Scientist: The target is a four helix bundle protein from Niastella vici.

Target sequence: MSINTFLDLEVYQLAHKFAMKIFEITHRFPPEEKYSLTDQIRRSSRSIAVNTAEGWGKRLYVGNFKRHLVDGMGSLEESKSWLLFAKDCNYIAIDIYNQLFAEAEVLGSKLRRLYDNWKDFNT

Starting binder: HREEEREKRREEKEDELEVYEEQYFDYKNAGANEKPKPGSGPNPEEEKRIKKYEKFMMELKKEIEEAQKELEELAKQ

Backbone model:
Amino acid sequence: MSINTFLDLEVYQLAHKFAMKIFEITHRFPPEEKYSLTDQIRRSSRSIAVNTAEGWGKRLYVGNFKRHLVDGMGSLEESKSWLLFAKDCNYIAIDIYNQLFAEAEVLGSKLRRLYDNWKDFNT
Amino acid sequence: HREEEREKRREEKEDELEVYEEQYFDYKNAGANEKPKPGSGPNPEEEKRIKKYEKFMMELKKEIEEAQKELEELAKQ
């Protein structure tokens, strides 16, 4: 129950899990995409978790924490766009796309709730 | 319609409660070091800091209690 590290934060755990699923599905992407779509979606999806962790480390300064959460939200939307390209290029099946997109929507909702409800100590 | 709206409202409130609890316990762990030292004389800055902390923790606890009550009401429906 006690929150002592970013590893205990639900949003981090979900973001990390999402990035790992992206890593797994991109393993089969064509070699031509290695330094293109594969690189980009792996980078953007990992960035969600990393921004959450970095923001957590600065959380006593609410503005810094929330700035990182916004950056994480941006990386999430970028990842959703790359997923759409992956689907349209036929790199992933429609059911895998739908599953990952739904997971991204849940993650986005959780990020927004954290942003909206984390109280500023100085107010 | 109504069942979907009730489910969405419950999920939103559960998420809010979780954030308040996360912050409450994080600050409670940090706040263990906010107590006045035994035998020290009056310190206005320390007293101000302690009162600010106590007020903040009380507001978080209030938010937690309100969210819990709303979830209980949603469960009765």
């Amino acid at each position: 129950m006690s929150i002592n590290t970013f590893l205990d934060l639900e949003v981090y755990q979900l973001a990390h899990k999402f990035a790992m699923k992206i890593f797994e599905i991109t393993h089969r992407f064509p070699p031509e995409e290695k330094y293109s779509l594969t690189d980009q979606i792996r980078r953007s999806s990992r960035s969600i978790a990393v921004n959450t962790a970095e923001g957590w480390g600065k959380r006593l300064y609410v503005g810094n924490f929330k700035r990182h959460l916004v950056d994480g939200m941006g990386s999430l939307e970028e990842s959703k766009s790359w997923l759409l390209f992956a689907k349209d290029c036929n790199y992933i099946a429609i059911d895998i796309y739908n599953q990952l997109f739904a997971e991204a929507e849940v993650l986005g909702s959780k990020l927004r709730r954290l942003y909206d409800n984390w109280k500023d100590f100085n107010t | 319609h109504r069942e979907e709206e009730r489910e969405k409202r419950r999920e939103e409130k559960e998420d809010e409660l979780e954030v308040y609890e996360e912050q409450y316990f994080d600050y409670k762990n940090a706040g263990a070091n906010e107590k006045p030292k035994p035998g020290s004389g009056p310190n206005p800055e320390e007293e101000k800091r302690i009162k600010k902390y106590e007020k903040f923790m009380m507001e978080l606890k209030k938010e937690i209690e309100e969210a819990q009550k709303e979830l209980e009401e949603l469960a009765k429906q």

Colleague: All structures and binding changes here are computed predictions, not laboratory measurements.

Scientist: The first round is Y20H+Q23F+Y27I, in the binder's first helix. Y20 touches target N117 and K119, Q23 meets W118 and hydrogen-bonds to the K119 backbone, and Y27 rests on F121. Is predicted affinity intact?

Colleague: No, it drops, and the variant has no reliable pose. Phenylalanine cannot make that hydrogen bond, but any of the three substitutions could be responsible. We keep the starting design.

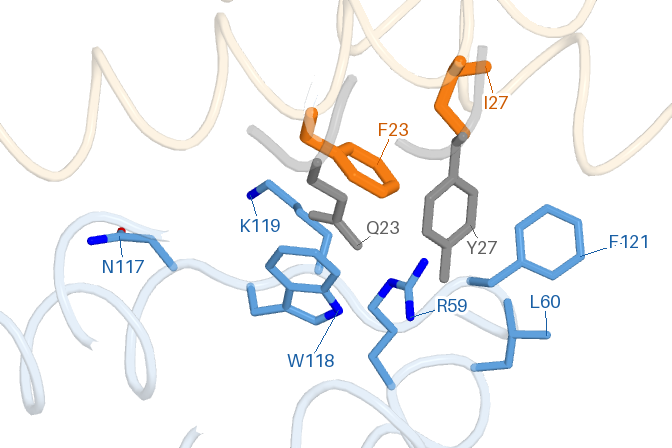
Q23F and Y27I overlaid on the earlier pose near target W118, K119 and F121, with old side chains gray, new ones orange and target residues blue. In every panel, a dashed line is a polar contact in that particular model; the text goes by what most predictions agree on, which may be fewer bonds.

Scientist: Is binding preserved, improved or reduced by Y20D alone, at that same contact with target N117 and K119?

Colleague: Reduced, in the prediction, again with an uncertain pose. Aspartate may be too short to replace the ring's packing, even beside a lysine. Y20 stays.

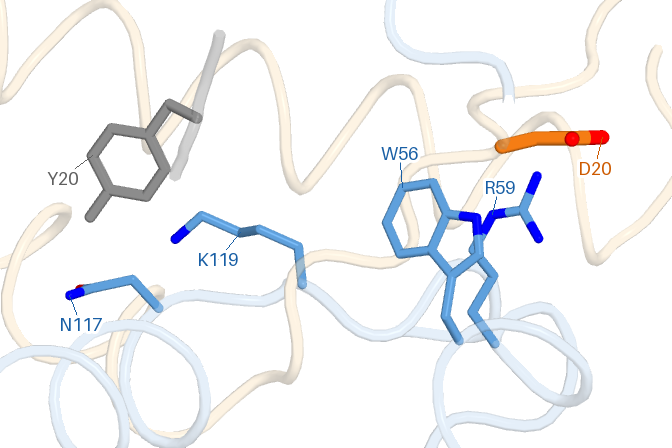
Y20D overlaid on the earlier pose, with target N117 and K119.

Scientist: Binder D26 touches target W56 and forms a salt bridge with R59. Does D26M cost us anything?

Colleague: No, it brings a large predicted gain. Methionine lies against target R59, L60 and W118, and contacts shift elsewhere, with binder E59 and L60 reaching target F121. A flexible nonpolar chain probably suits this largely hydrophobic patch better than a charge. This becomes the working design.

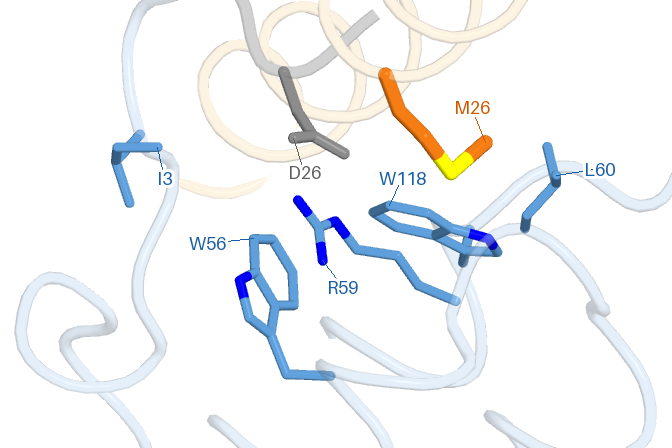
D26M among target W56, R59, L60 and W118.

Scientist: Does E12M leave affinity intact? Binder E12 has a salt bridge to target R113.

Colleague: Yes, predicted affinity holds. Methionine still touches R113, so the charge pairing seems dispensable. With no gain, we keep E12.

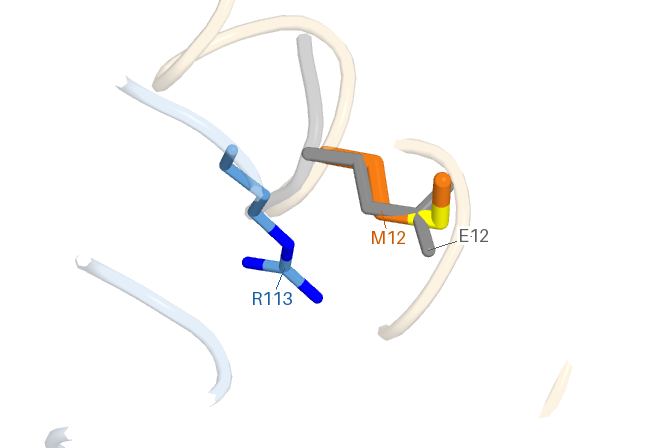
E12M beside target R113.

Scientist: What about N29H+Y53R+L60M? Binder N29 grazes target S2, while in the second helix Y53 brushes target L60, and the binder's own L60 contacts target K119 and F121.

Colleague: Predicted binding is sharply reduced, with no dependable pose. Disturbed packing around target L60 and F121 is possible, but we cannot single out a cause. All three are dropped.

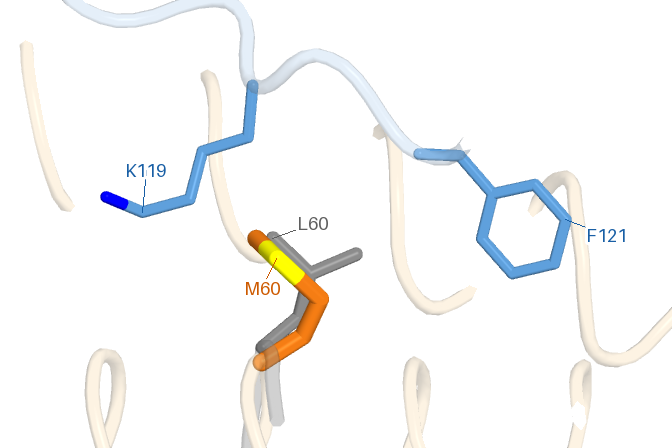
Binder L60M with target K119 and F121.

Scientist: Binder E21, in the first helix, has no stable target contact. Is there a cost to E21I?

Colleague: No, modelled binding improves. Isoleucine has no stable contact either, so the contacts don't explain the gain. It joins the working design.

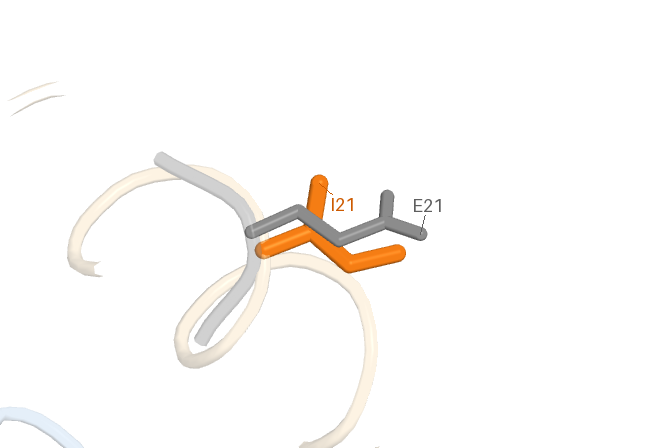
E21I, with no target residue near enough to draw.

Scientist: Next is E16Q+F56N+E63D. Binder E16 touches target N117, F56 touches F121, and E63 forms a salt bridge with K119. Does affinity survive?

Colleague: It actually increases in the prediction. Q16 adds a hydrogen bond to target N117, while N56 and D63 keep their predecessors' partners. The amide pairing may help, though its effect isn't isolated. All three carry forward.

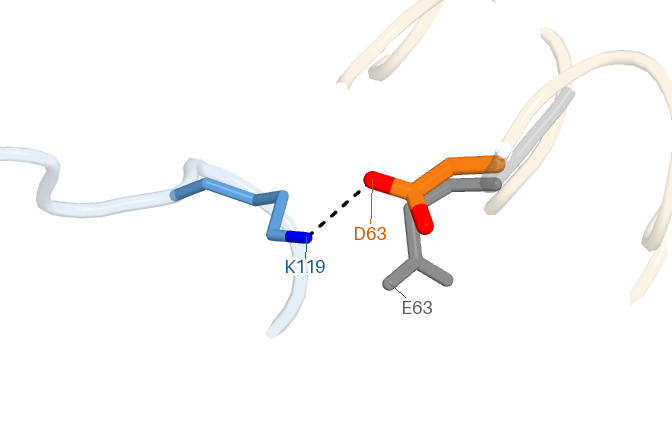
E63D beside target K119.

Scientist: Binder D15 forms salt bridges with target K110 and R113, but sits near the like-charged E10. Is binding preserved, improved or reduced by D15W?

Colleague: Greatly reduced, as modelled. Tryptophan lies against target R113 and L114, but the salt bridges are gone. This basic patch probably needs a negative charge more than added bulk. D15 stays.

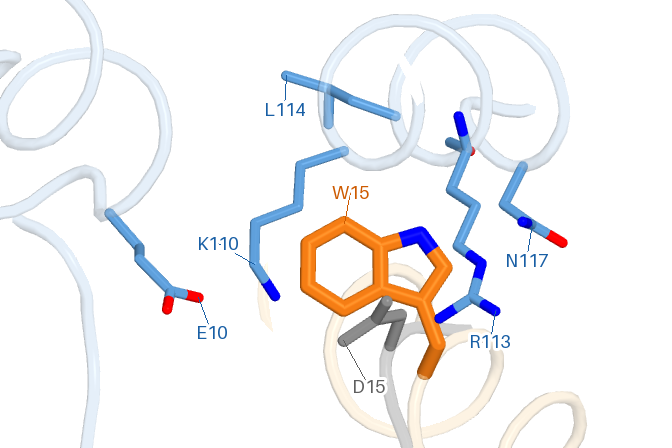
D15W among target E10, K110, R113 and L114.

Scientist: Does E11S+D15S+E59D cost anything? Besides those D15 bridges, binder E11 skims target R113 and E59 rests on F121.

Colleague: Yes, predicted binding falls. S11 hydrogen-bonds to target R113 and D59 still meets F121, but S15 only grazes R113 and N117, and binder Q16 loses its hydrogen bond. Losing the aspartate's charge would fit the previous round, although the other substitutions may contribute. None is kept.

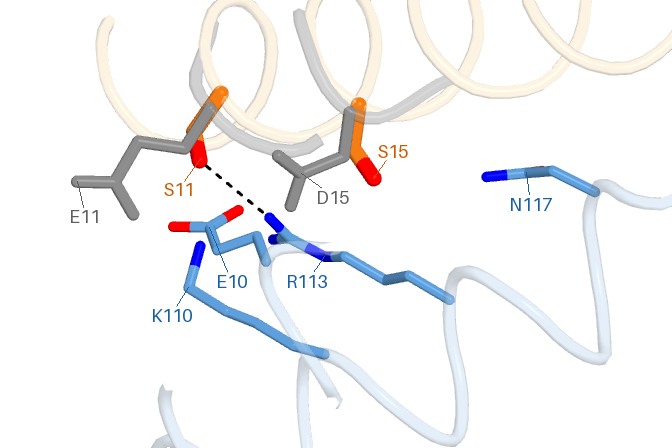
D15S and E11S near target K110, R113 and N117.

Scientist: Binder Y27 now lies against target L60 and F121. Does Y27F leave affinity intact?

Colleague: Yes, computed affinity is about the same. Phenylalanine keeps both partners, suggesting the hydroxyl matters little. The working design retains Y27.

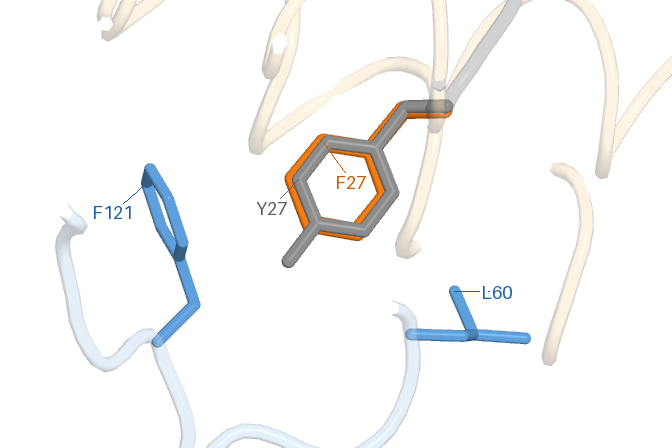
Y27F with target L60 and F121.

Scientist: And how does binding respond to Y27H, between those same partners?

Colleague: It is predicted to weaken. Histidine touches target F121 but not L60, and binder Y53 also loses target L60. A larger, less polar ring seems necessary to span both residues, so tyrosine stays.

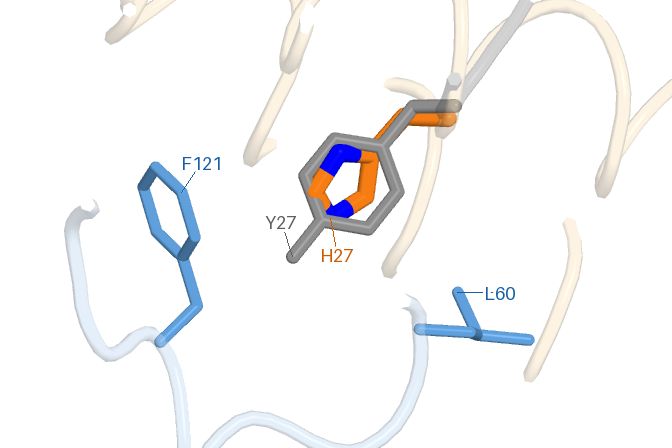
Y27H with target L60 and F121.

Scientist: Binder F25 sits against target S2. Do we pay for F25S?

Colleague: No, predicted binding holds. Serine makes no lasting contact, and binder E22 loses its hydrogen bond to the target I3 backbone, so both interactions appear expendable. We keep F25.

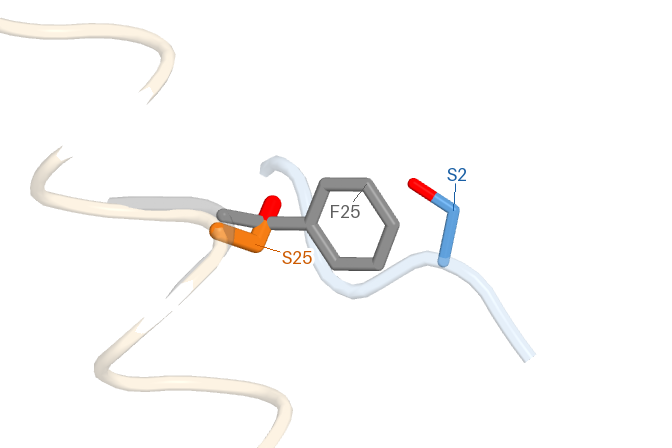
F25S near target S2.

Scientist: Is affinity intact after E12A+E22A? Binder E12 touches target R113, while E22 contacts I3 and W56 and hydrogen-bonds to the I3 backbone.

Colleague: Predicted affinity actually rises. The alanines keep the packing partners, binder E18 and I21 now reach target I3, and E18 hydrogen-bonds to the E10 backbone. A small, uncharged residue at 22 may let the helix settle closer, but neither substitution is tested alone. Both enter the working design.

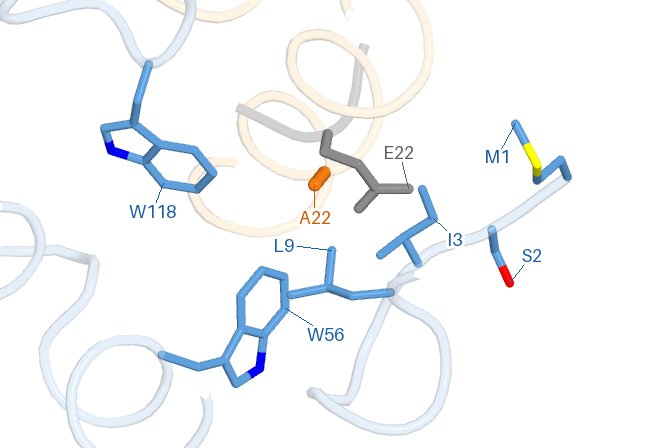
E22A near target I3, L9, W56 and W118.

Scientist: Is binding preserved, improved or reduced by F25D+S40P? Binder F25 still touches target S2, and S40, in a loop, has no persistent target contact.

Colleague: Preserved, in the prediction. D25 touches target S2 and hydrogen-bonds to the I3 backbone, while P40 makes no steady contact. Neither is adopted.

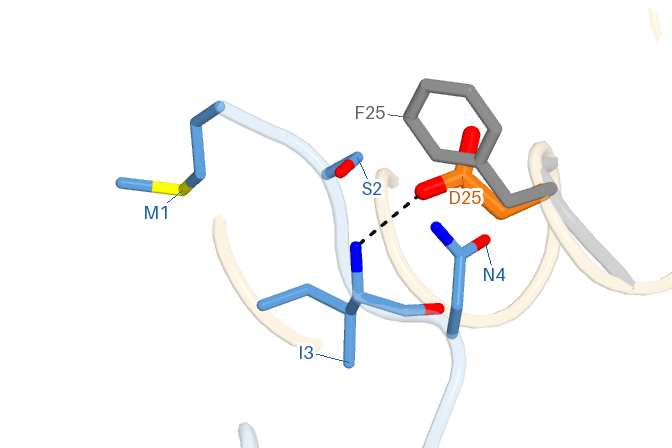
F25D beside target M1, S2, I3 and N4.

Scientist: Does F25D alone, at that S2 contact, cost anything?

Colleague: No, modelled binding holds. The same hydrogen bond forms without a net benefit, perhaps because this edge of the interface is exposed to water. F25 remains.

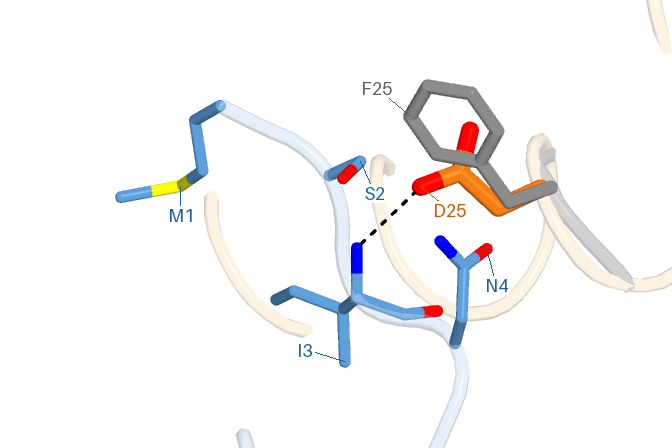
F25D alone, with target S2, I3 and N4.

Scientist: Binder K61, in the second helix, makes no steady target contact. Does K61Q leave affinity intact?

Colleague: Yes, as predicted affinity barely moves. Glutamine doesn't engage the target either, so the charge probably matters little. We keep K61.

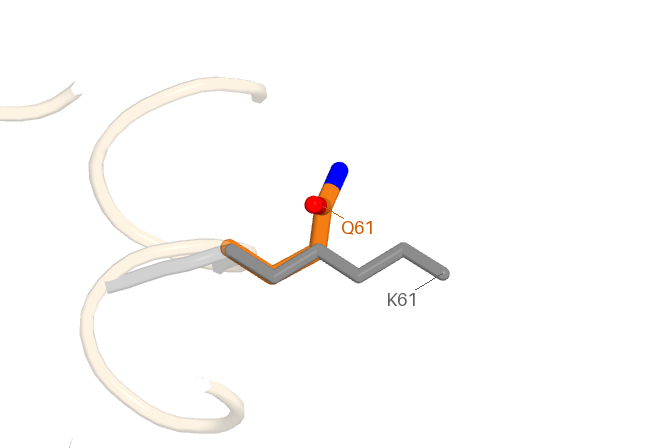
K61Q, with no target residue within drawing range.

Scientist: Binder R49, in the same helix, also lacks a stable contact. What does R49L do to binding?

Colleague: Predicted binding is preserved. Leucine finds no target partner, which likely explains the indifference. R49 stays.

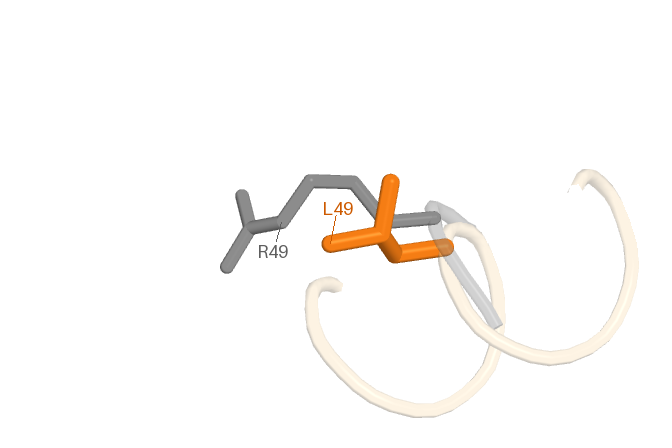
R49L, with no target residue close enough to show.

Scientist: Which design is best overall?

Colleague: The one carrying E12A+E16Q+E21I+E22A+D26M+F56N+E63D. Its modelled interface is confident, and its predicted binding is far better than at the start.

Final binder: HREEEREKRREAKEDQLEVYIAQYFMYKNAGANEKPKPGSGPNPEEEKRIKKYEKNMMELKKDIEEAQKELEELAKQ

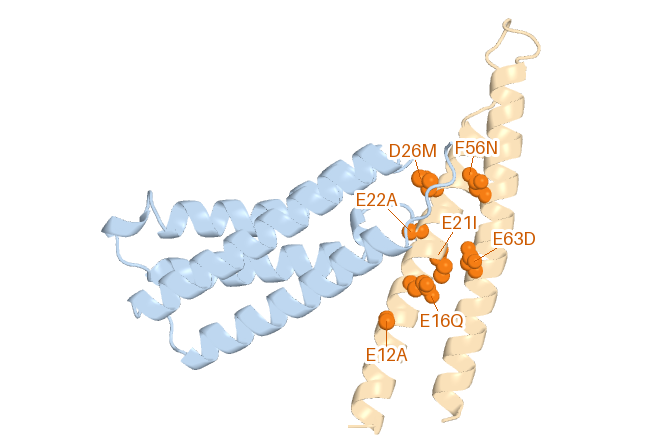
The final complex, with the target pale blue, the binder pale orange and substituted side chains as orange spheres.

Scientist: So what does this target want?

Colleague: The predictions favor a nonpolar center along the binder's first helix: methionine at 26 against target R59, L60 and W118, and tyrosine or phenylalanine at 27 across target L60 and F121. Around it, they favor aspartate at 15 for target K110 and R113, and tyrosine at 20 against K119.

Binder V19 and Q23 also contact target W118, and the second helix covers F121 and offers acidic side chains to K119, though these roles aren't tested individually. Glutamine at 16 and alanine at 22 succeed as parts of combinations, and isoleucine at 21 helps for unclear reasons. Binder positions 12, 25, 49 and 61 tolerate the changes tried.

The predictions argue against aspartate at 20 or 26, histidine at 27, and trading the charge at 15 for bulk.